Mutational analysis of a minibinder against a NAC domain-containing protein

The target is a NAC domain-containing protein from Rosoideae.

Target sequence: MELGYPVGVRFHPLDHELVAYYLHKRAVMGDQFRPNVVSDCPDFYGEKEPWVIWDMYGGGGGESNKVEALYFFAHRKKLNPTAKRFDRKVGSGTWSGESSKEVYNTSTTTHGKSVVIGISRHFRYEGGCDSHHNGAWLMQEYQMTENDTTVLCTLRKNSRKLPPPTTPTANVIKER

Starting binder sequence: MSEEEIRELQEDLIEFLKRFGFTADKASREGTEEVIKKLKKLFEQQPDELEALEKILEKFEKR

Here is the predicted structure of the unmutated complex.
Amino acid sequence: MELGYPVGVRFHPLDHELVAYYLHKRAVMGDQFRPNVVSDCPDFYGEKEPWVIWDMYGGGGGESNKVEALYFFAHRKKLNPTAKRFDRKVGSGTWSGESSKEVYNTSTTTHGKSVVIGISRHFRYEGGCDSHHNGAWLMQEYQMTENDTTVLCTLRKNSRKLPPPTTPTANVIKER
Amino acid sequence: MSEEEIRELQEDLIEFLKRFGFTADKASREGTEEVIKKLKKLFEQQPDELEALEKILEKFEKR
Repeated sequence: MELGYPVGVRFHPLDHELVAYYLHKRAVMGDQFRPNVVSDCPDFYGEKEPWVIWDMYGGGGGESNKVEALYFFAHRKKLNPTAKRFDRKVGSGTWSGESSKEVYNTSTTTHGKSVVIGISRHFRYEGGCDSHHNGAWLMQEYQMTENDTTVLCTLRKNSRKLPPPTTPTANVIKER
Repeated sequence: MSEEEIRELQEDLIEFLKRFGFTADKASREGTEEVIKKLKKLFEQQPDELEALEKILEKFEKR
């Protein structure tokens, strides 16, 4: 049964919450940590296109198209066994990197520099066979500094302009 | 429960939720039992977090 959140409750985690709590707890407990808000998608970097993943995990659910993001535990794949770089192929395209930033252990500094606990990287879907989708999907990848293969990925639409549903605006009543 | 106890429970639940990346509107008047039922379902596969929730509820279930 797919239950929604209580009215007015939304999942809007901060970067440090994703790394310090979710990703860290997953690293410690393995597959036994299964929060409802983060799905297991070990083949996130695989043959499925972003919109296929989105639909499979409930992003396209009818009236609840207010889903802003989906969250996944996944594993990165190296380009080859000795490579330092990772293969981020997805479906017919790739996750093309736009930026990265350090994630600190708190959102506020208390006594000087906070400790870096992870890295957040931003990607956009590019190079796919269906040009309609190129640039239309955004992904953030989170890692802990000491673990470079287990990641948490967010997926969202670059919701640049799905036309709003047209309510048919009937022509104005014909006046005499 | 008294109006004050209900308010305290709601504040504790909001603070609990914030620990795990949720935000909550205080204006919602969904029934407290329904909210609790949904939260227990939400955390059903997270036993440590469900235990923390239960401790909050125990503060208000004892007469």

All structures and binding outcomes described here come from computed predictions of the interface, and none is measured.

1. Once F22Y+T23S is made, the binder is predicted to grip the target more loosely than the starting design, which remains the running best. In the binder's strand, Phe22 lies against target Tyr5, Val9, Arg10, Phe11 and Val37, and tyrosine loses the Arg10 contact. Ser23, like Thr23, forms a main-chain hydrogen bond with target Arg10. The added hydroxyl may suit this largely apolar site poorly, although the round cannot separate the two mutations.

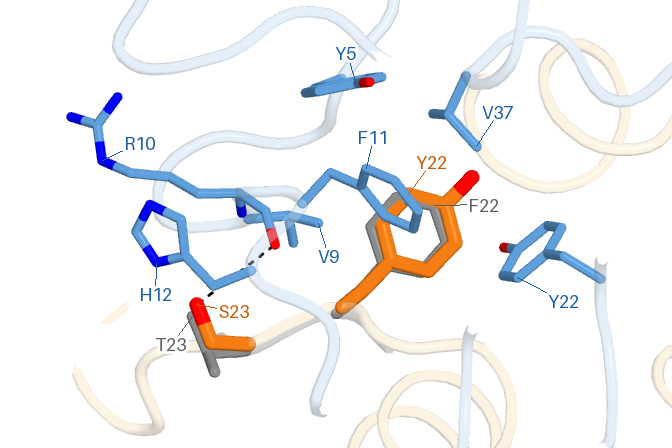
F22Y+T23S near target Tyr5, Val9, Arg10, Phe11 and Val37, with old side chains gray, new ones orange and target residues blue. Here and below, any dashes link polar atoms that lie close in one sampled model; the text goes by what most predictions agree on, which may be fewer bonds.

2. A27S+Q45N, compared with the running best, produces tighter predicted binding. Binder loop position 27 has no lasting contact before or after. In another loop, Gln45 only grazes target Gln32 and Arg34, whereas the shorter Asn45 hydrogen-bonds to target Asn36. That bond is a plausible source of the gain, though neither mutation is tested alone. Both are carried forward.

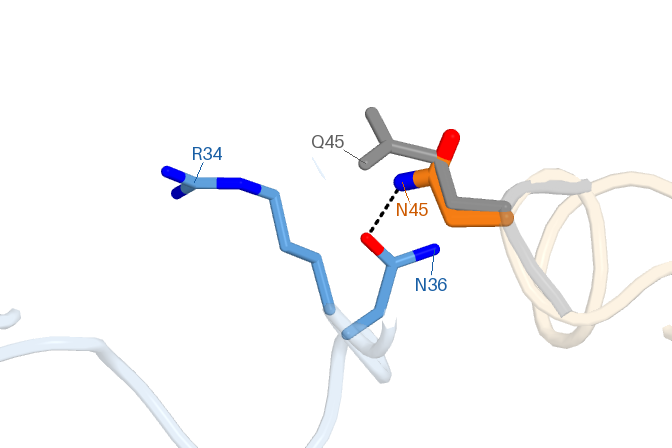
Q45N beside target Arg34 and Asn36.

3. D25E leaves the modelled hold on the target about as it was, and is not retained. This binder loop residue keeps its main-chain hydrogen bond with target Gly8, an interaction that needs no particular side chain. Its packing against Gly8 disappears, while binder Ser27 comes to rest on target Val7.

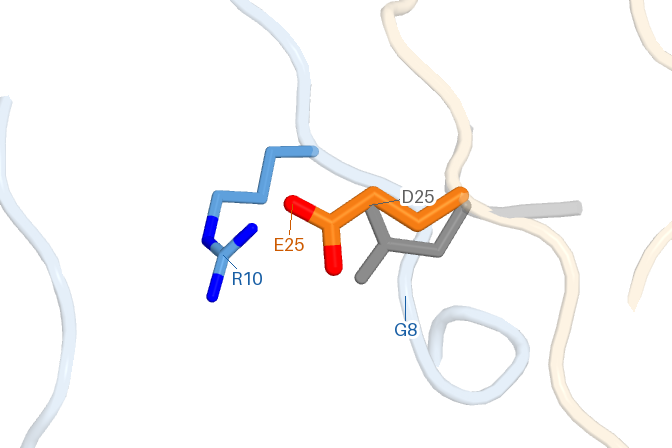
D25E with target Gly8 and Arg10.

4. Under K38R+L42F, predicted affinity falls sharply. In the binder's second helix, Arg38 meets target Pro6 as lysine does. Phe42 keeps target Tyr5 but exchanges Leu3 for packing against Asn36 and Val37. Binder Lys41 and Asn45 lose their hydrogen bonds to target Asn36, and binder Gln46 switches from target Tyr21 to the Asn36 backbone. The bulkier ring may disturb this polar network, but a contribution from Arg38 cannot be excluded.

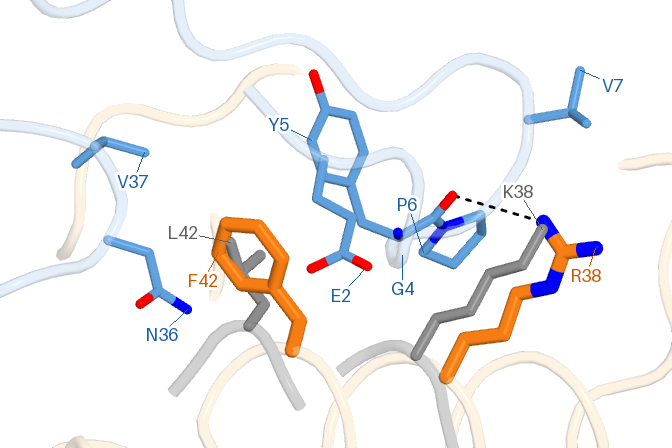
K38R+L42F among target Tyr5, Pro6, Asn36 and Val37.

5. The E49A variant is predicted to bind the target better. Glu49, in the binder's third helix, packs against and hydrogen-bonds to target Tyr21 and forms a salt bridge with target Lys25. Alanine gives up all of this, but binder Asp48, already paired with Lys25, takes over both interactions with Tyr21. One carboxylate may serve this site better than two adjacent, mutually repelling ones. E49A joins the running best.

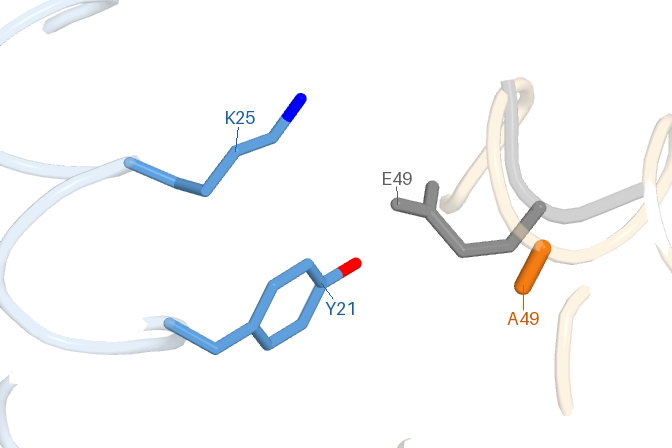
E49A facing target Tyr21 and Lys25.

6. Following K38L+Q46W, the binder is expected to bind far less tightly. Binder Leu38 adds target Tyr5 to its Pro6 contact. Trp46, in a binder loop, spreads over target Tyr21, Tyr22, Phe33 and Pro35, but lacks glutamine's hydrogen bond to Tyr21. Meanwhile, binder Glu30 releases target Val7 and binder Leu39 releases Pro6. The added hydrophobic surface apparently fails to repay these losses.

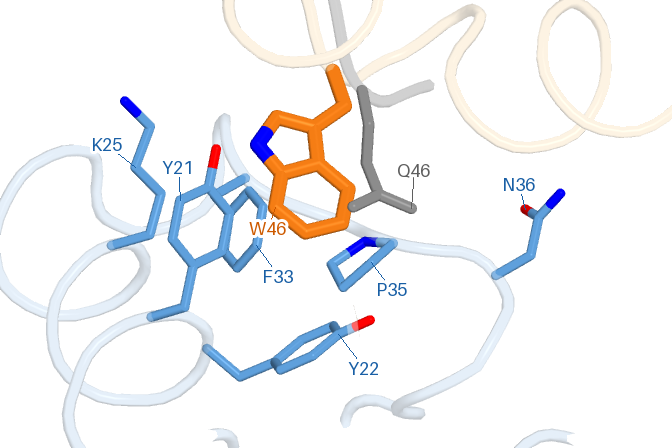
Q46W with target Tyr21, Tyr22, Phe33 and Pro35.

7. Once K18S+S28G is made, the binder is predicted to grip about as tightly as the running best, which stays in place. Binder position 18, in the first helix, only brushes target Glu17, and loop position 28 only brushes target Val7, both before and after. Shortening such peripheral side chains presumably costs little.

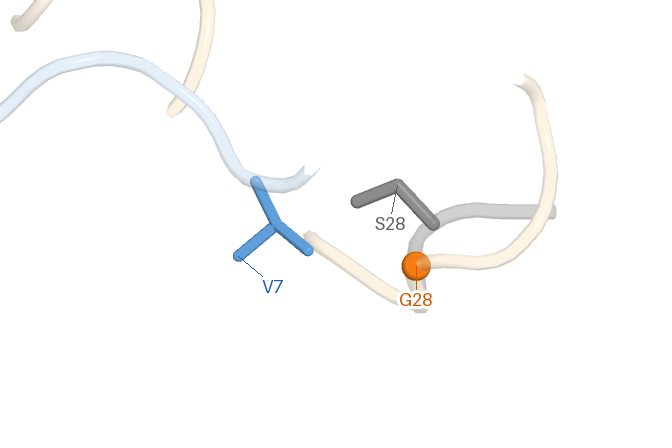
S28G beside target Val7.

8. F22Y+N45D produces looser predicted binding than the running best. Binder Tyr22 lacks phenylalanine's contact with target Tyr5, and binder Asp45 lacks asparagine's hydrogen bond to target Asn36. The binder also shifts: its Asp25 pairs with the backbone of target Val7 instead of Gly8, and its Glu30 loses the hydrogen bond to Val7. The result agrees with round 1 in suggesting that tyrosine fits poorly, again with a second mutation present.

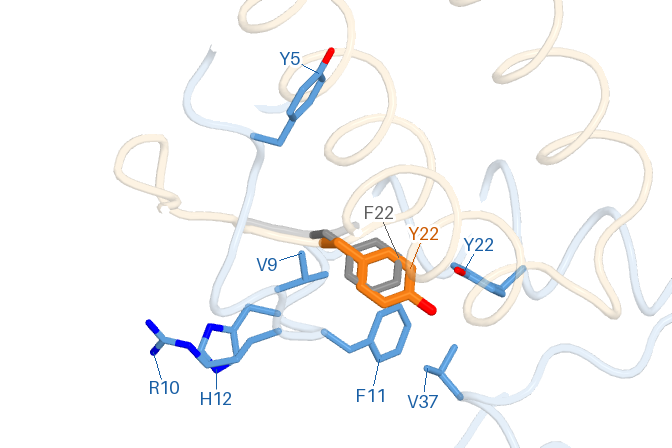
F22Y among target Tyr5, Val9, Arg10, Phe11 and Val37.

9. F20I+T23K leaves the computed hold essentially unchanged, and is not adopted. Ile20, in the binder's first helix, preserves phenylalanine's contacts with target Tyr21 and Tyr22. Binder Lys23 keeps its strand pairing and additionally lies against target His12, bonding to its backbone. Binder Asn45 moves from target Asn36 to Arg34, and binder Asp48 loses its salt bridge with target Lys25, so gains and losses may cancel.

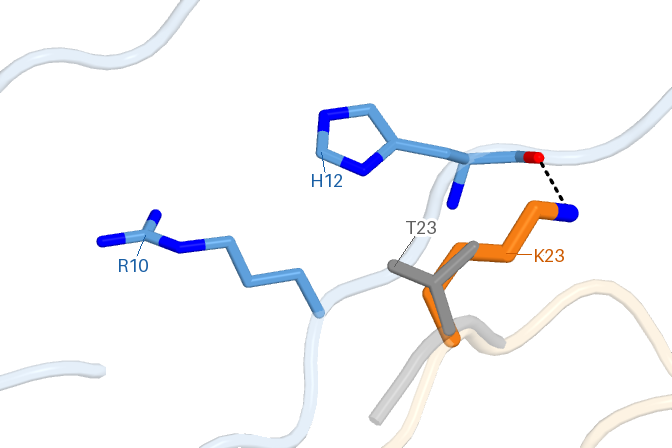
T23K with target Arg10 and His12.

10. Under T23E, predicted affinity hardly moves, and the binder keeps Thr23. Glutamate maintains the main-chain bond to target Arg10, adds a salt bridge with it, and both touches and hydrogen-bonds to target His12. The extra contacts bring no evident benefit, perhaps because exposed polar groups interact about as well with water.

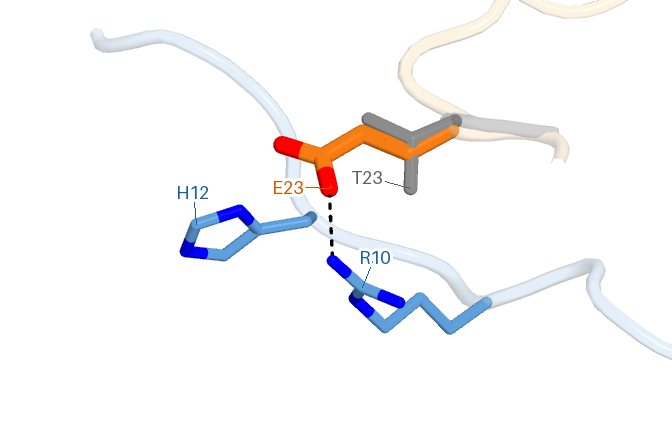
T23E beside target Arg10 and His12.

11. The G31N variant is predicted to bind about as well as the running best, and is set aside. Neither residue at this binder loop position engages the target consistently, which fits the neutral result. The only addition is a contact between binder Leu42 and target Leu3.

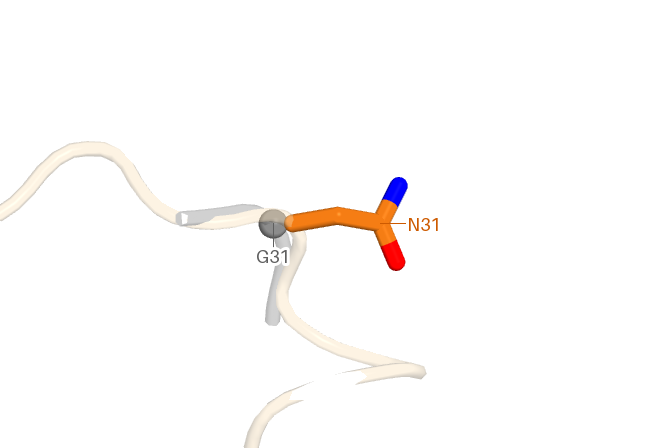
G31N, with no target residue near enough to be drawn.

12. Following F22N+T23V, the binder is expected to bind far less tightly. The variant cannot be placed reliably on the target, so its contacts are unknown. A small, polar asparagine is unlikely to replace the ring of binder Phe22 among target Tyr5, Val9, Phe11 and Val37. Since position 23 accepts other side chains, loss of the ring is the likelier cause, although it is not isolated.

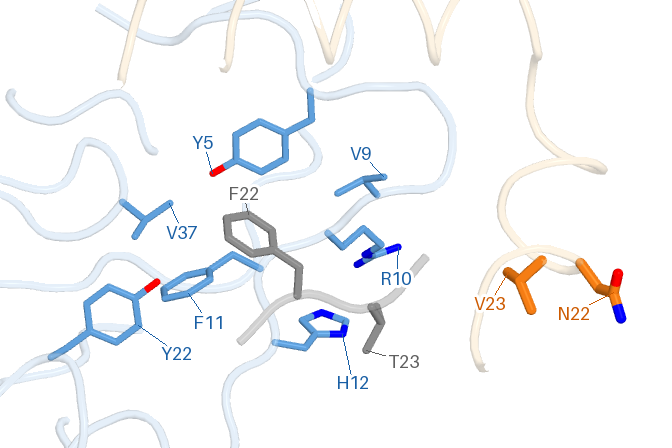
F22N+T23V laid onto the earlier design's pose, near target Tyr5, Val9, Arg10, Phe11 and Val37.

13. Once D25E is made, now in a binder carrying Ala49, the predicted grip roughly matches that of the running best. As in round 3, the main-chain bond to target Gly8 survives while the packing against it is lost, suggesting that this packing matters little. Asp25 stays.

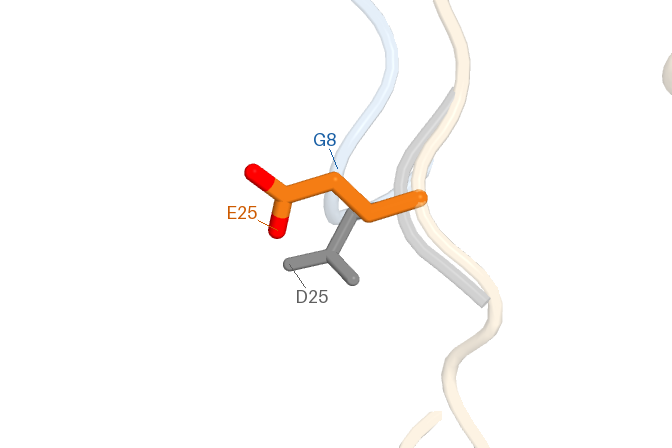
D25E next to target Gly8.

14. L17A+K38P produces looser modelled binding. In the binder's first helix, alanine no longer reaches target Val9, which Leu17 contacts. Binder Pro38 still meets target Pro6, but binder Glu30 loses its hydrogen bond to the backbone of target Val7. Lost hydrophobic packing, strain from a proline within the second helix, or both could be responsible.

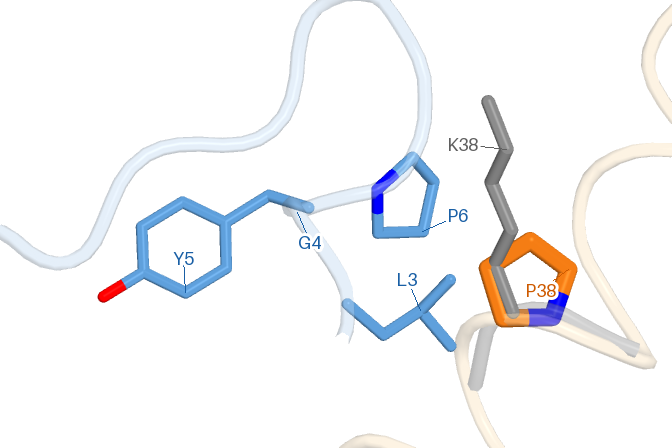
K38P with target Leu3, Gly4, Tyr5 and Pro6.

15. T23Q+D48Y leaves the predicted hold looser than that of the running best. Binder Gln23 keeps its strand pairing and gains packing and a hydrogen bond with target His12. Binder Tyr48 still rests on target Tyr21, but lacks aspartate's hydrogen bond to it and the salt bridge with target Lys25. Because similar His12 contacts are neutral in round 10, position 48 is the more probable cause.

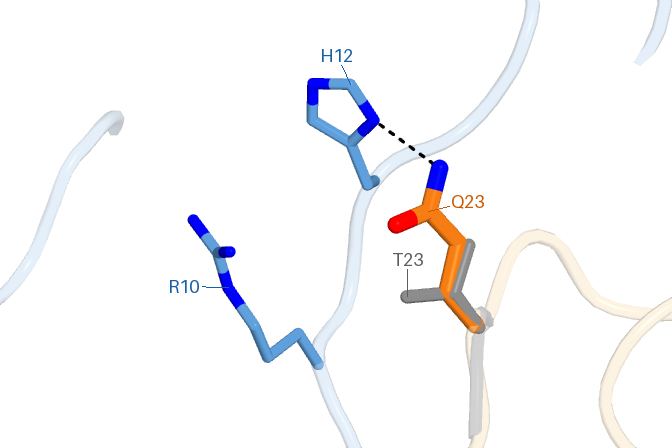
T23Q near target Arg10 and His12.

16. Under K18R+T23P, computed affinity stays about level, and the running best is unchanged. Binder Pro23, having no amide hydrogen, loses the main-chain bond to target Arg10 and leans on His12 instead, while binder Asp25 stops packing against target Gly8. Binder Arg18 turns a marginal contact with target Glu17 into a salt bridge and reaches target Leu14, which may compensate.

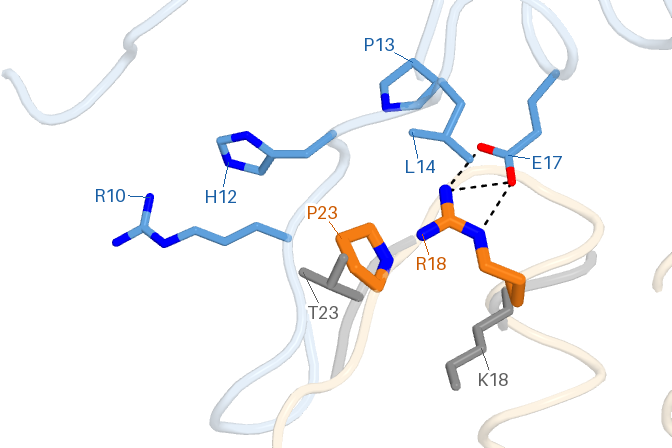
K18R+T23P with target Arg10, His12, Leu14 and Glu17.

17. The E44R+D48R variant is predicted to bind the target worse. Binder loop position 44 only skims target Asn36 with either side chain. Binder Arg48 loses aspartate's interactions with target Tyr21 and sets a positive charge near target Lys25 in place of a salt bridge. Together with round 15, this suggests a preference for an acid at position 48, though both rounds involve paired mutations.

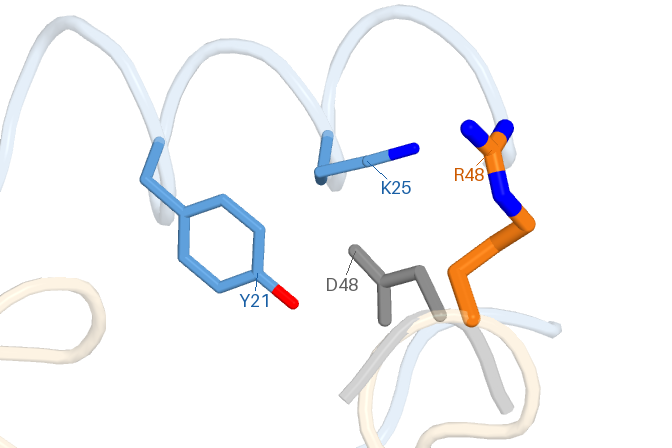
D48R facing target Tyr21 and Lys25.

The best design overall is that of round 5, A27S+Q45N+E49A, which has a confidently modelled interface and is predicted to bind better than the starting design.

Final binder sequence: MSEEEIRELQEDLIEFLKRFGFTADKSSREGTEEVIKKLKKLFENQPDALEALEKILEKFEKR

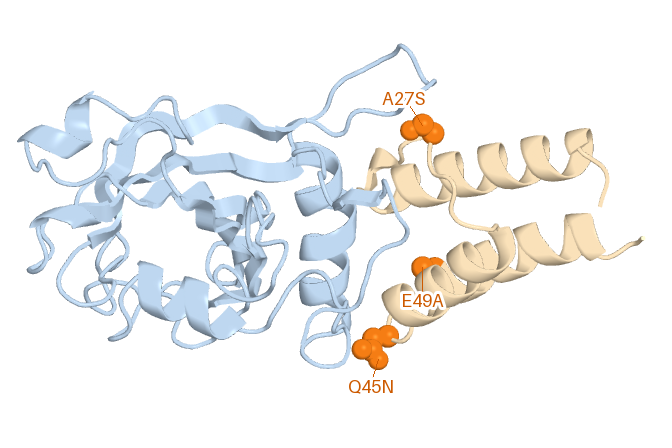
The whole final complex, with the target pale blue, the binder pale orange and side chains that differ from the start as orange spheres.

The predictions favor a binder organized around a hydrophobic center. Binder Phe22 sits among target Tyr5, Val9, Phe11 and Val37, and every variant with tyrosine or asparagine there fares worse. Around it, binder Leu17 covers target Val9, binder Leu42 meets target Tyr5, and binder Val35, Lys38 and Leu39 surround target Pro6. Binder position 20 supplies an apolar side chain to target Tyr21, apparently either phenylalanine or isoleucine. Binder Gly21, Thr23 and Asp25 pair through the main chain with target His12, Arg10 and Gly8. Side chains at 23 and 25 can vary, and extra polar contacts from 23 bring no predicted gain.

At the polar edges, the predictions favor binder Glu30 against the backbone of target Val7, a short amide at 45 for target Asn36, and aspartate at 48, beside a small neutral residue at 49, for target Tyr21 and Lys25. On the evidence of paired mutations, the changes to avoid in the binder are added polarity at 22, truncation at 17, large aromatics at 42 or 46, and tyrosine or a positive charge at 48. Replacing Lys38 also calls for caution, since every variant that does so has weaker predicted binding.